# Nanobody design against ribosome-binding factor A

The target was ribosome-binding factor A from Pseudomonadota.

Target sequence: MSHPRDFKIAKQLKNCISEFFLIHADAPSVVIDEVIMTDRKNAQILYRLSHDMVETESSISDTHHKIEGSLAQARKFIAQELNLKAIPRLNFSILIDNDQ

Starting nanobody, numbered sequentially along the chain: DVQLQESGGGSVQAGGSLTLSCTASGLVSRIQAMGWYRQAPGKERELIATIAIRDRTNYKDSVQGRFIITRDNTGDNTKSTVTLQMNRLKPEDTAVYYCNTELIGEFGSTWGQGTRVTVSS

Backbone model:
């Protein structure tokens, strides 16, 4: 199922994407939980809203638009930081924030 | 395009159970995650349960332990079914329930009509 290379790439992507949203995008509401390689060309990115946000249609929609509007910049940042010729497609899915 | 159809709503006494279904059809092989939302009168639609890849589930605290989301992973490229088993229902669970996908950029315009759940005390 998972190859050691997939785990390494997923960890690198998680760190890189987390840095991007925290520091380089105006999107501190996006908290990366996990990155999972679904195949060689696709990464599933599980994220939460900031702990102080409630997951409503409006807060999810606002965050969705922010992520979508940042994708090109995110891909460029990842390619530069990880020195990759090609990065996988980034597919984002929201999780409900757990208090603990 | 993906089409979503909710079903299974109805009226039940407090303490009862209901099972909701969401059938996704169309290009369903690209769906990696599904979520259940509910909208109580006078409130916004709120995400209450998700099921993601490898059947990872996540619940809002108000339903944790009472609601169970499951997914049919049979590999049929034409349909995918997600269910929400709702147990020990409370009047506070009264709402219209909706399902939707969680894929960014692939959010269809596809809120369905929802399915109404009424819980009587």
């Amino acid at each position: 199922m998972s190859h050691p290379r997939d785990f390494k790439i997923a960890k690198q992507l998680k760190n890189c994407i987390s840095e991007f949203f925290l520091i380089h995008a105006d999107a501190p509401s996006v908290v990366i939980d996990e990155v999972i390689m679904t195949d060689r060309k696709n990464a599933q990115i599980l994220y939460r809203l900031s702990h102080d946000m409630v997951e409503t249609e409006s807060s999810i929609s606002d965050t969705h638009h922010k992520i979508e509007g940042s994708l090109a910049q995110a891909r460029k940042f990842i390619a530069q930081e990880l020195n990759l010729k090609a990065i996988p497609r980034l597919n984002f899915s929201i999780l409900i924030d757990n208090d603990q | 395009d993906v089409q979503l159809q909710e079903s299974g709503g109805g009226s039940v006494q407090a303490g009862g159970s209901l099972t909701l279904s969401c059938t996704a059809s169309g290009l369903v092989s690209r769906i990696q995650a599904m979520g259940w939302y509910r909208q109580a009168p006078g409130k916004e639609r709120e995400l209450i349960a998700t099921i993601a890849i490898r059947d990872r589930t996540n619940y809002k605290d108000s339903v944790q332990g009472r609601f169970i989301i499951t997914r049919d992973n049979t590999g049929d490229n034409t349909k995918s079914t997600v269910t929400l088993q709702m147990n020990r229902l409370k009047p506070e669970d009264t709402a219209v329930y909706y399902c939707n996908t969680e894929l960014i950029g692939e959010f269809g315009s596809t809120w369905g009509q929802g399915t109404r759940v009424t819980v009587s005390s």

All structures and outcomes described here were computed by structure prediction, not measured, and real binding may differ.

## CDR2 and the target's C-terminal loop

The first step was N58->K in the binder's CDR2. N58 lay against L95 and I96 in the target's C-terminal loop and made a hydrogen bond to the backbone of I96. With this edit, recognition of the target was predicted to deteriorate. The lysine still reached I96, but the hydrogen bond and the contact with L95 were gone. Its amino group, at the end of a long flexible chain, was probably poorly placed to bond with backbone so close by. The starting sequence remained the working design.

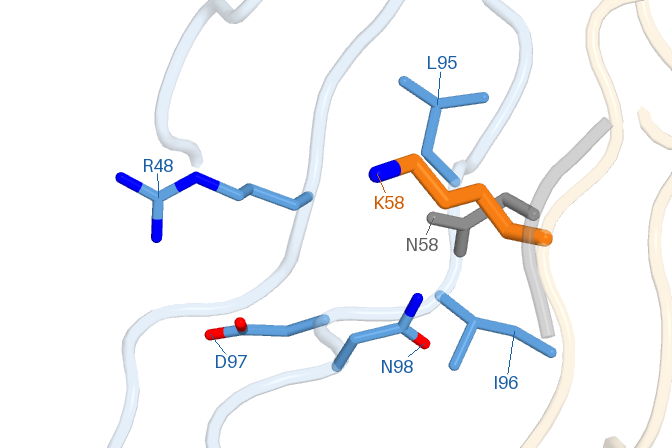
N58->K is shown near target L95, I96 and D97, with the old side chain in gray, the new one in orange and the target's residues in blue. Here and below, any dashes link polar atoms that lie close in one sampled model; a bond that most other predictions lack is treated as absent in the text.

Step 2 made the neighboring edit Y59->S. The tyrosine only grazed target I96 and N98. The predicted binding outcome, with the working design as the point of comparison, was a large loss. The variant could not be placed reliably on the target, and the edit was dropped. Such faint contacts did not explain the result, although the aromatic ring may have supported the nanobody's own structure.

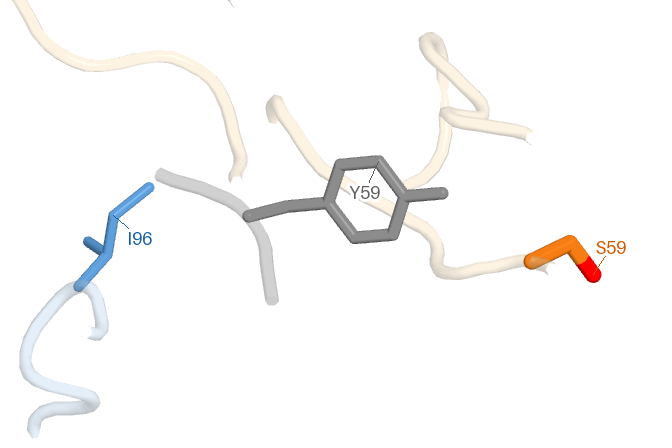
Y59->S is shown beside target I96, with the variant laid onto the earlier design's pose.

## The target's sheet and the adjoining loop

Step 3 combined I53->L in CDR2 with E102->F in CDR3. Binder I53 rested on I36, T38 and Q44 of the target's sheet, while E102 lay against the strand residues S93 and I94. The pair, compared with the working design, was predicted to reduce affinity greatly. No dependable complex emerged, and neither edit was kept. Leucine branches differently from isoleucine and phenylalanine adds a rigid ring, so either could have spoiled the fit.

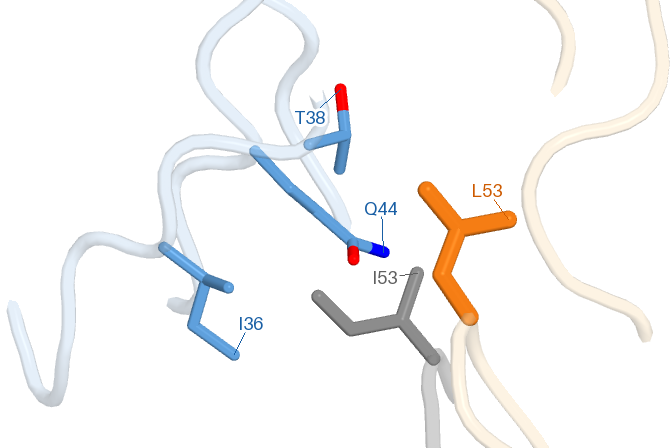
I53->L is shown with target I36, T38 and Q44.

Step 4 tried E102->I alone, again replacing the glutamate beside target S93 and I94. Recognition of the target was expected to improve. The isoleucine settled against I94, and binder T50 gained contact with target I96 as binder K60 lost it. A branched hydrocarbon probably suited I94 better than a carboxylate, which is costly to shield from water without a partner. Isoleucine also favors the extended backbone shape of a strand. E102->I entered the working design.

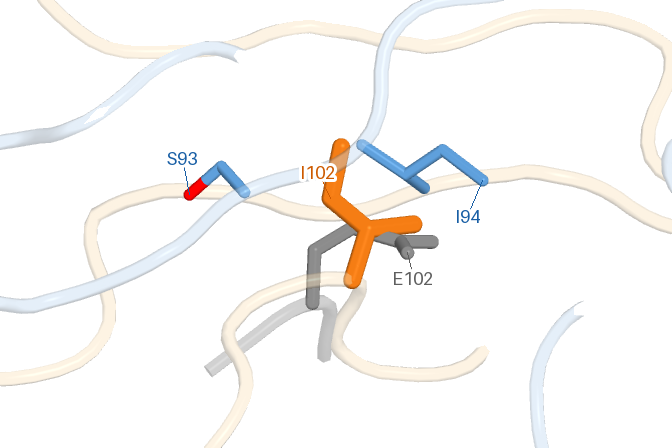
E102->I is shown with target S93 and I94.

Step 5 was T50->R, at the CDR2 threonine that now touched target I96. Against the working design, the computed binding outcome was a heavy loss. The prediction gave no trustworthy arrangement of the two proteins, and T50 was retained. A long, charged side chain probably could not be accommodated where a small one had met a nonpolar surface.

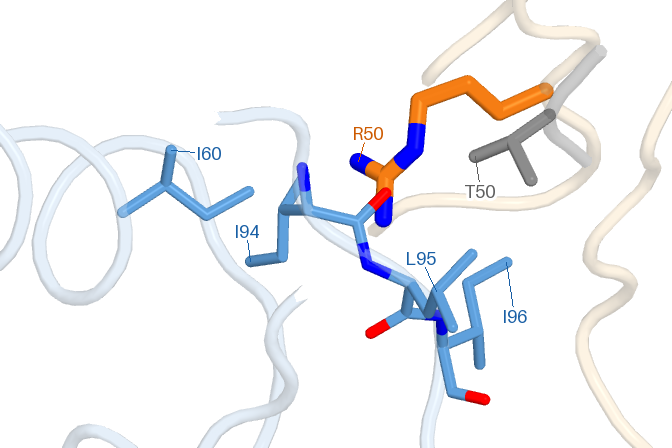
T50->R is shown near target I60, I94, L95 and I96, with the variant laid onto the earlier design's pose.

## CDR3 between helix and strand

Step 6 introduced I104->R. Binder I104 touched H64 and E68 on a target helix and F92 on a strand, and its backbone was hydrogen-bonded to that of F92. The edit was predicted to reduce affinity sharply. The variant had no well-defined position on the target and was set aside. Although E68 might seem an inviting partner for arginine, the site more likely needed a compact nonpolar group that could fit against F92 and leave the backbones paired.

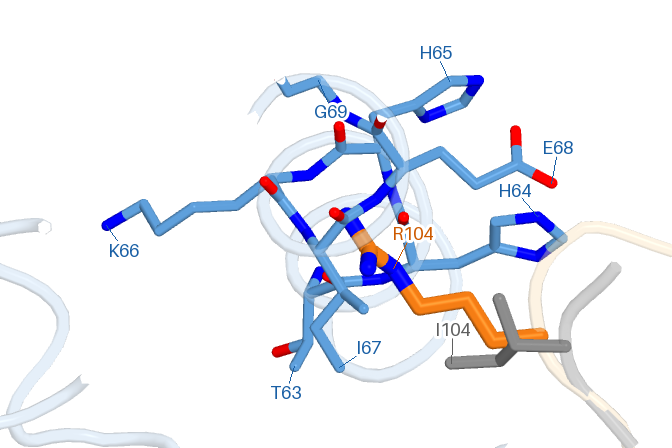
I104->R is shown near target H64, I67 and E68, with the variant laid onto the earlier design's pose.

Step 7 paired I102->V with I104->H. In the working design, I102 contacted target I94, and I104 lay among target H64, E68 and F92. With both edits made, modelled recognition deteriorated severely. No reliable complex was found, so both isoleucines stayed. Valine offers less nonpolar surface and histidine brings a polar ring, which may have weakened two neighboring anchors, but their separate effects could not be read from this step.

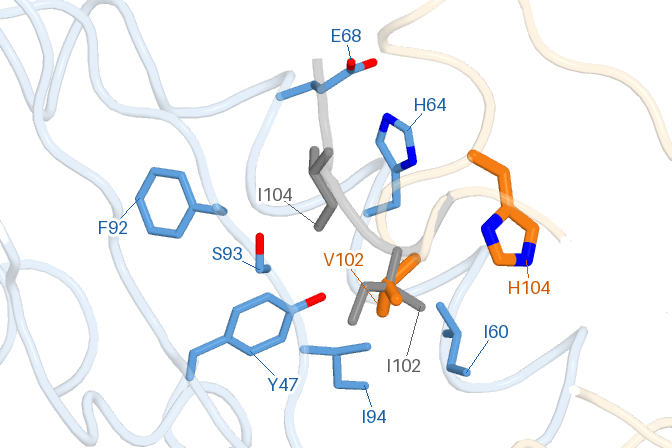
I102->V and I104->H are shown near target H64, E68, F92 and I94, with the variant laid onto the earlier design's pose.

## Contacts around target Q44, S93 and I96

Step 8 joined Q32->S in CDR1 to T50->I in CDR2. Binder Q32 only brushed target Q44, and T50 rested against target I96. The predicted outcome relative to the working design was a large loss of binding. The placement of the variant was uncertain, and the pair was discarded. Isoleucine may have crowded the space that threonine filled, though the serine could also have contributed.

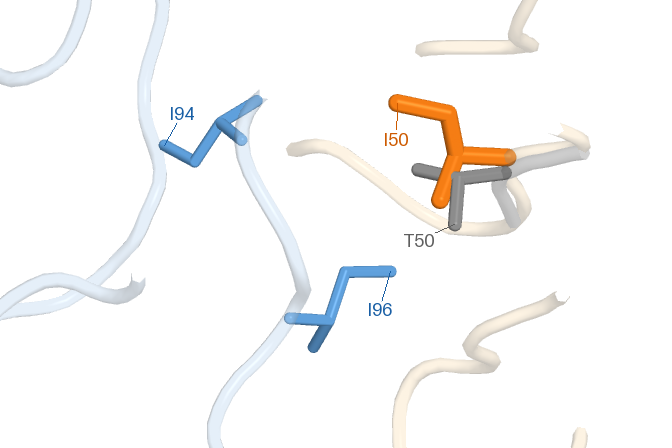
T50->I is shown with target I94 and I96, with the variant laid onto the earlier design's pose.

Step 9 made T50->K and L103->H. T50 again supplied the contact with target I96, while L103 in CDR3 made only light contact with target Q44, N91, F92 and S93. These edits were predicted to reduce affinity substantially. They yielded no credible binding arrangement and were not carried forward. Lysine may have met the same difficulty as arginine at position 50, but the histidine's part remained unknown.

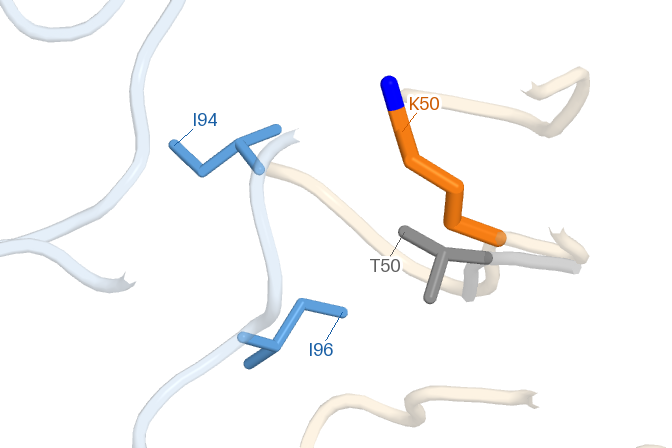
T50->K is shown with target I94 and I96, with the variant laid onto the earlier design's pose.

Step 10 changed adjacent CDR1 residues, Q32->N and A33->E. The glutamine had skimmed target Q44, and the alanine had only just reached target S93. Recognition of the target was predicted to improve. N32 made no consistent contact, whereas E33 formed a hydrogen bond to S93. In CDR2, I53 gained contact with target L46 and R54 with target I36, while N58 drew away from target L95. A carboxylate can accept a hydrogen bond from a serine hydroxyl, which offered a plausible reason, though this step did not separate the edits. Both joined the working design.

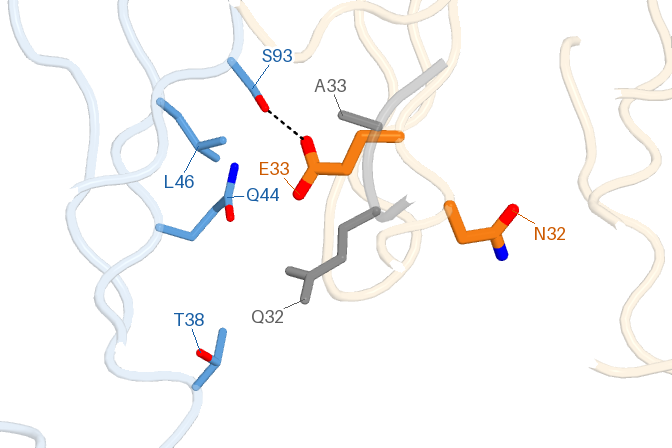
Q32->N and A33->E are shown with target T38, Q44, L46 and S93.

Step 11 was E33->L, replacing the binder glutamate that bonded to target S93. With the working design as the reference, the expected binding outcome was a loss. Leucine made only glancing contact with target Q44 and S93, and binder I53 parted from target L46. Since leucine's side chain cannot form hydrogen bonds, the result suggested that this polar patch preferred a polar partner. E33 was retained.

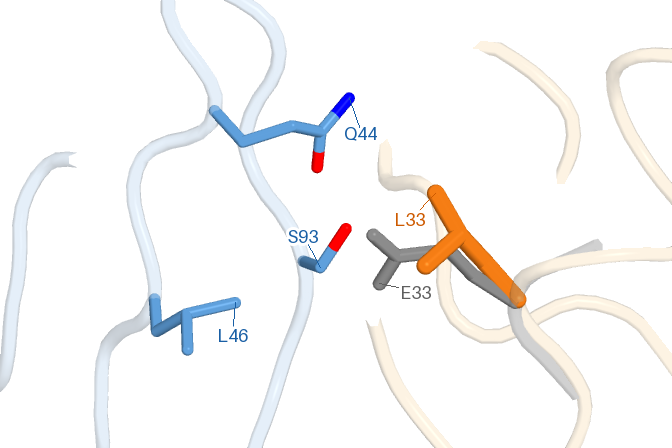
E33->L is shown with target Q44, L46 and S93.

Step 12 tried R54->V in CDR2, where the arginine lay against target M1 and I36. The edit was predicted to reduce affinity. Valine touched target Q44 instead, and the surrounding contacts shifted. Binder N32 gained hydrogen bonds to target Q44, S93 and the backbone of F92, but E33 lost its bond to S93, and I53 lost contact with Q44 and L46. The new bonds apparently did not make up for the disturbed fit on the sheet, so R54 stayed.

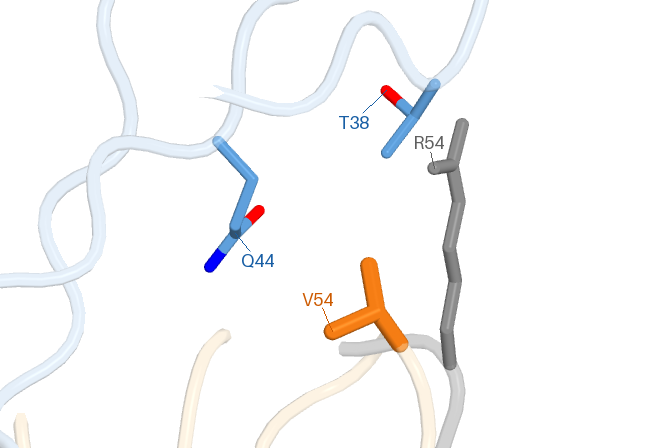
R54->V is shown with target T38 and Q44, with the old binder laid onto the new pose.

## CDR2 and CDR3 along the target's C-terminal segment

Step 13 combined Y59->K with G105->I. Binder Y59 was in marginal contact with target I96 and N98, as was G105 in CDR3 with target H64 and E68. Once these edits were made, predicted recognition deteriorated drastically. The complex could not be modelled with confidence, and both were rejected. Removing the tyrosine had already been costly in step 2, and isoleucine might have crowded the helix or restricted a bend that glycine allowed. Neither explanation was tested separately here.

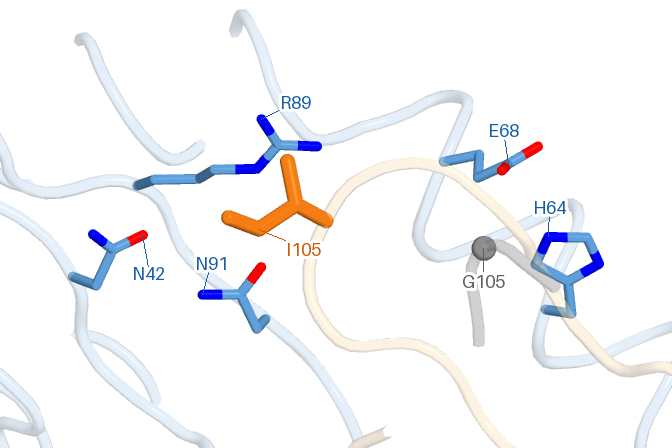
G105->I is shown near target H64, E68 and N91, with the variant laid onto the earlier design's pose.

Step 14 was N58->L. In this working design, the binder's asparagine touched target L95 and I96 only lightly. The computed binding outcome was a large loss. No convincing placement was obtained, and the edit was dropped. Nonpolar neighbors had evidently not been enough to favor leucine. As with lysine in step 1, the likely problem was a larger side chain with no suitably placed group for bonding to the target's backbone.

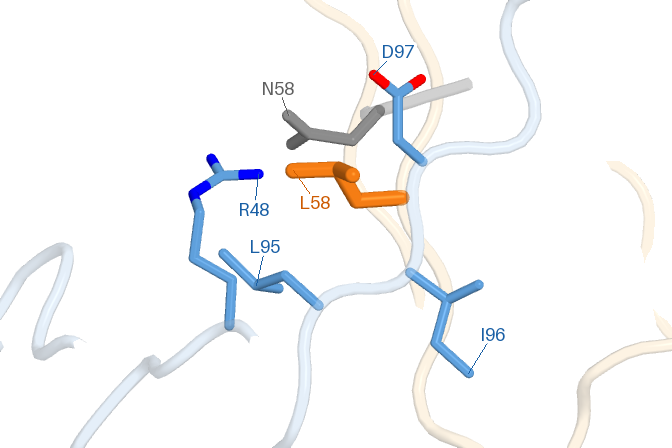
N58->L is shown near target R48, L95, I96 and D97.

Step 15 made I102->N. Binder I102 now lay against target S93 and I94 and shared a backbone hydrogen bond with I94. Compared with the working design, the edit was predicted to reduce affinity greatly. The asparagine lost those contacts and only grazed target F92, while binder I104 came away from target H64. N32 gained the same hydrogen bonds as in step 12, again without rescuing the design. Together with the earlier comparison against glutamate, this suggested that position 102 needed a nonpolar, strand-favoring residue. I102 was kept.

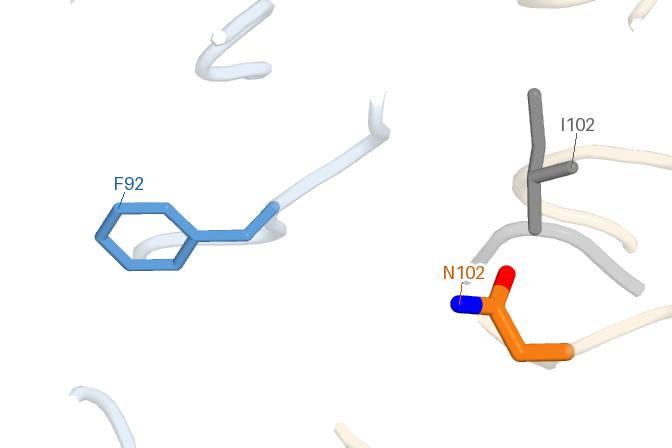
I102->N is shown with target F92, with the old binder laid onto the new pose.

Step 16 tried N58->S, at the asparagine in loose contact with target L95 and I96. With serine in place, recognition of the target was expected to improve. Binder S58 sat against I96 and hydrogen-bonded to its backbone, recovering a bond that N58 had made in the starting design. Binder A52 also gained contact with target L46. A short hydroxyl-bearing side chain could probably reach the backbone without holding the surfaces apart, which fitted the results for lysine and leucine. N58->S entered the working design.

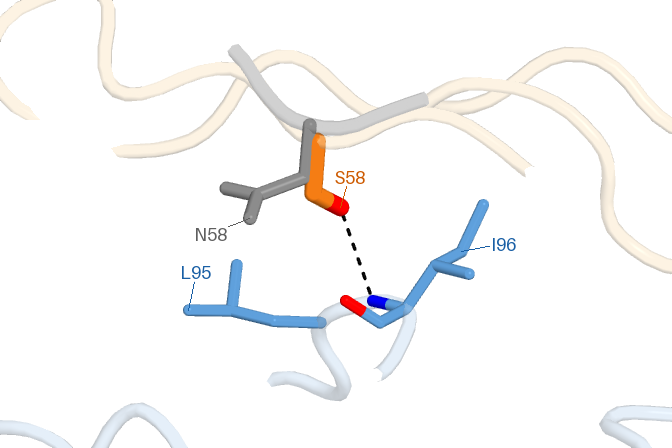
N58->S is shown with target L95 and I96.

Step 17 made T50->I on its own, at the binder threonine touching target I96. The predicted binding outcome, set against the working design, was a loss. Isoleucine reached both L95 and I96, but three binder residues lost contacts on the target's sheet: E33 with Q44, A52 with L46, and I53 with I36. The added bulk may have eased the binder away from the sheet. Every replacement tried at position 50 had been larger than threonine, consistent with limited room there. T50 was retained.

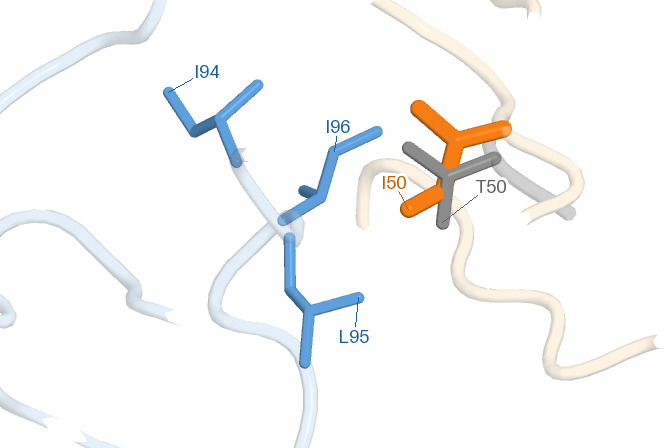
T50->I is shown with target I94, L95 and I96.

## The interface as a whole

The best design was the one from step 16, carrying Q32->N, A33->E, N58->S and E102->I. It was predicted to bind far better than the starting nanobody, and its interface was modelled with confidence.

Final sequence: DVQLQESGGGSVQAGGSLTLSCTASGLVSRINEMGWYRQAPGKERELIATIAIRDRTSYKDSVQGRFIITRDNTGDNTKSTVTLQMNRLKPEDTAVYYCNTILIGEFGSTWGQGTRVTVSS

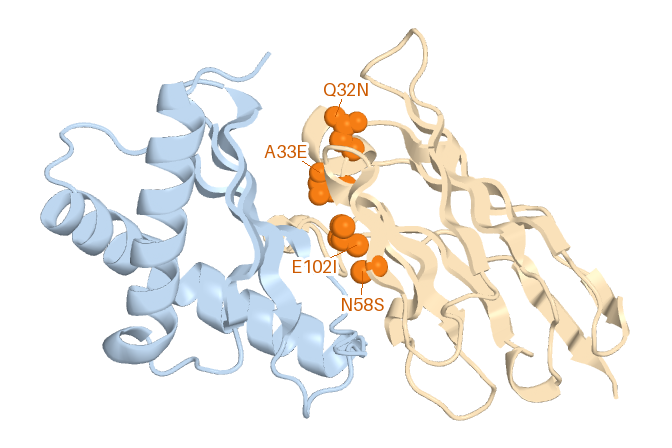
The whole final complex is shown with the target in pale blue, the binder in pale orange and the side chains that differ from the start as orange spheres.

The predictions favored a binder that followed the target's F92 to I96 segment closely. In CDR3, they favored isoleucine at 102 and 104, with nonpolar side chains against target I94, F92 and H64, and backbone hydrogen bonds to I94 and F92. Near target I96, they favored small residues: threonine at binder position 50 and a hydrogen-bonding serine at 58. On the sheet, they favored glutamate at binder position 33 as a partner for S93, with I53 and R54 resting against I36.

Other contacts were never edited, so their importance went untested. Binder R56 formed salt bridges with target D33 and E34, and binder F107 lay along the helix at E57, I60 and S61. In the framework, binder E44, R45 and L47 engaged target E55 to I60, including a salt bridge from R45 to E57.

The predictions argued against larger side chains at binder positions 50 and 58, polar or charged ones at 102, arginine at 104, leucine at 33, valine at 54, and replacing Y59 despite its modest contacts. Throughout, they favored new contacts that left the existing fit on the sheet and strand intact.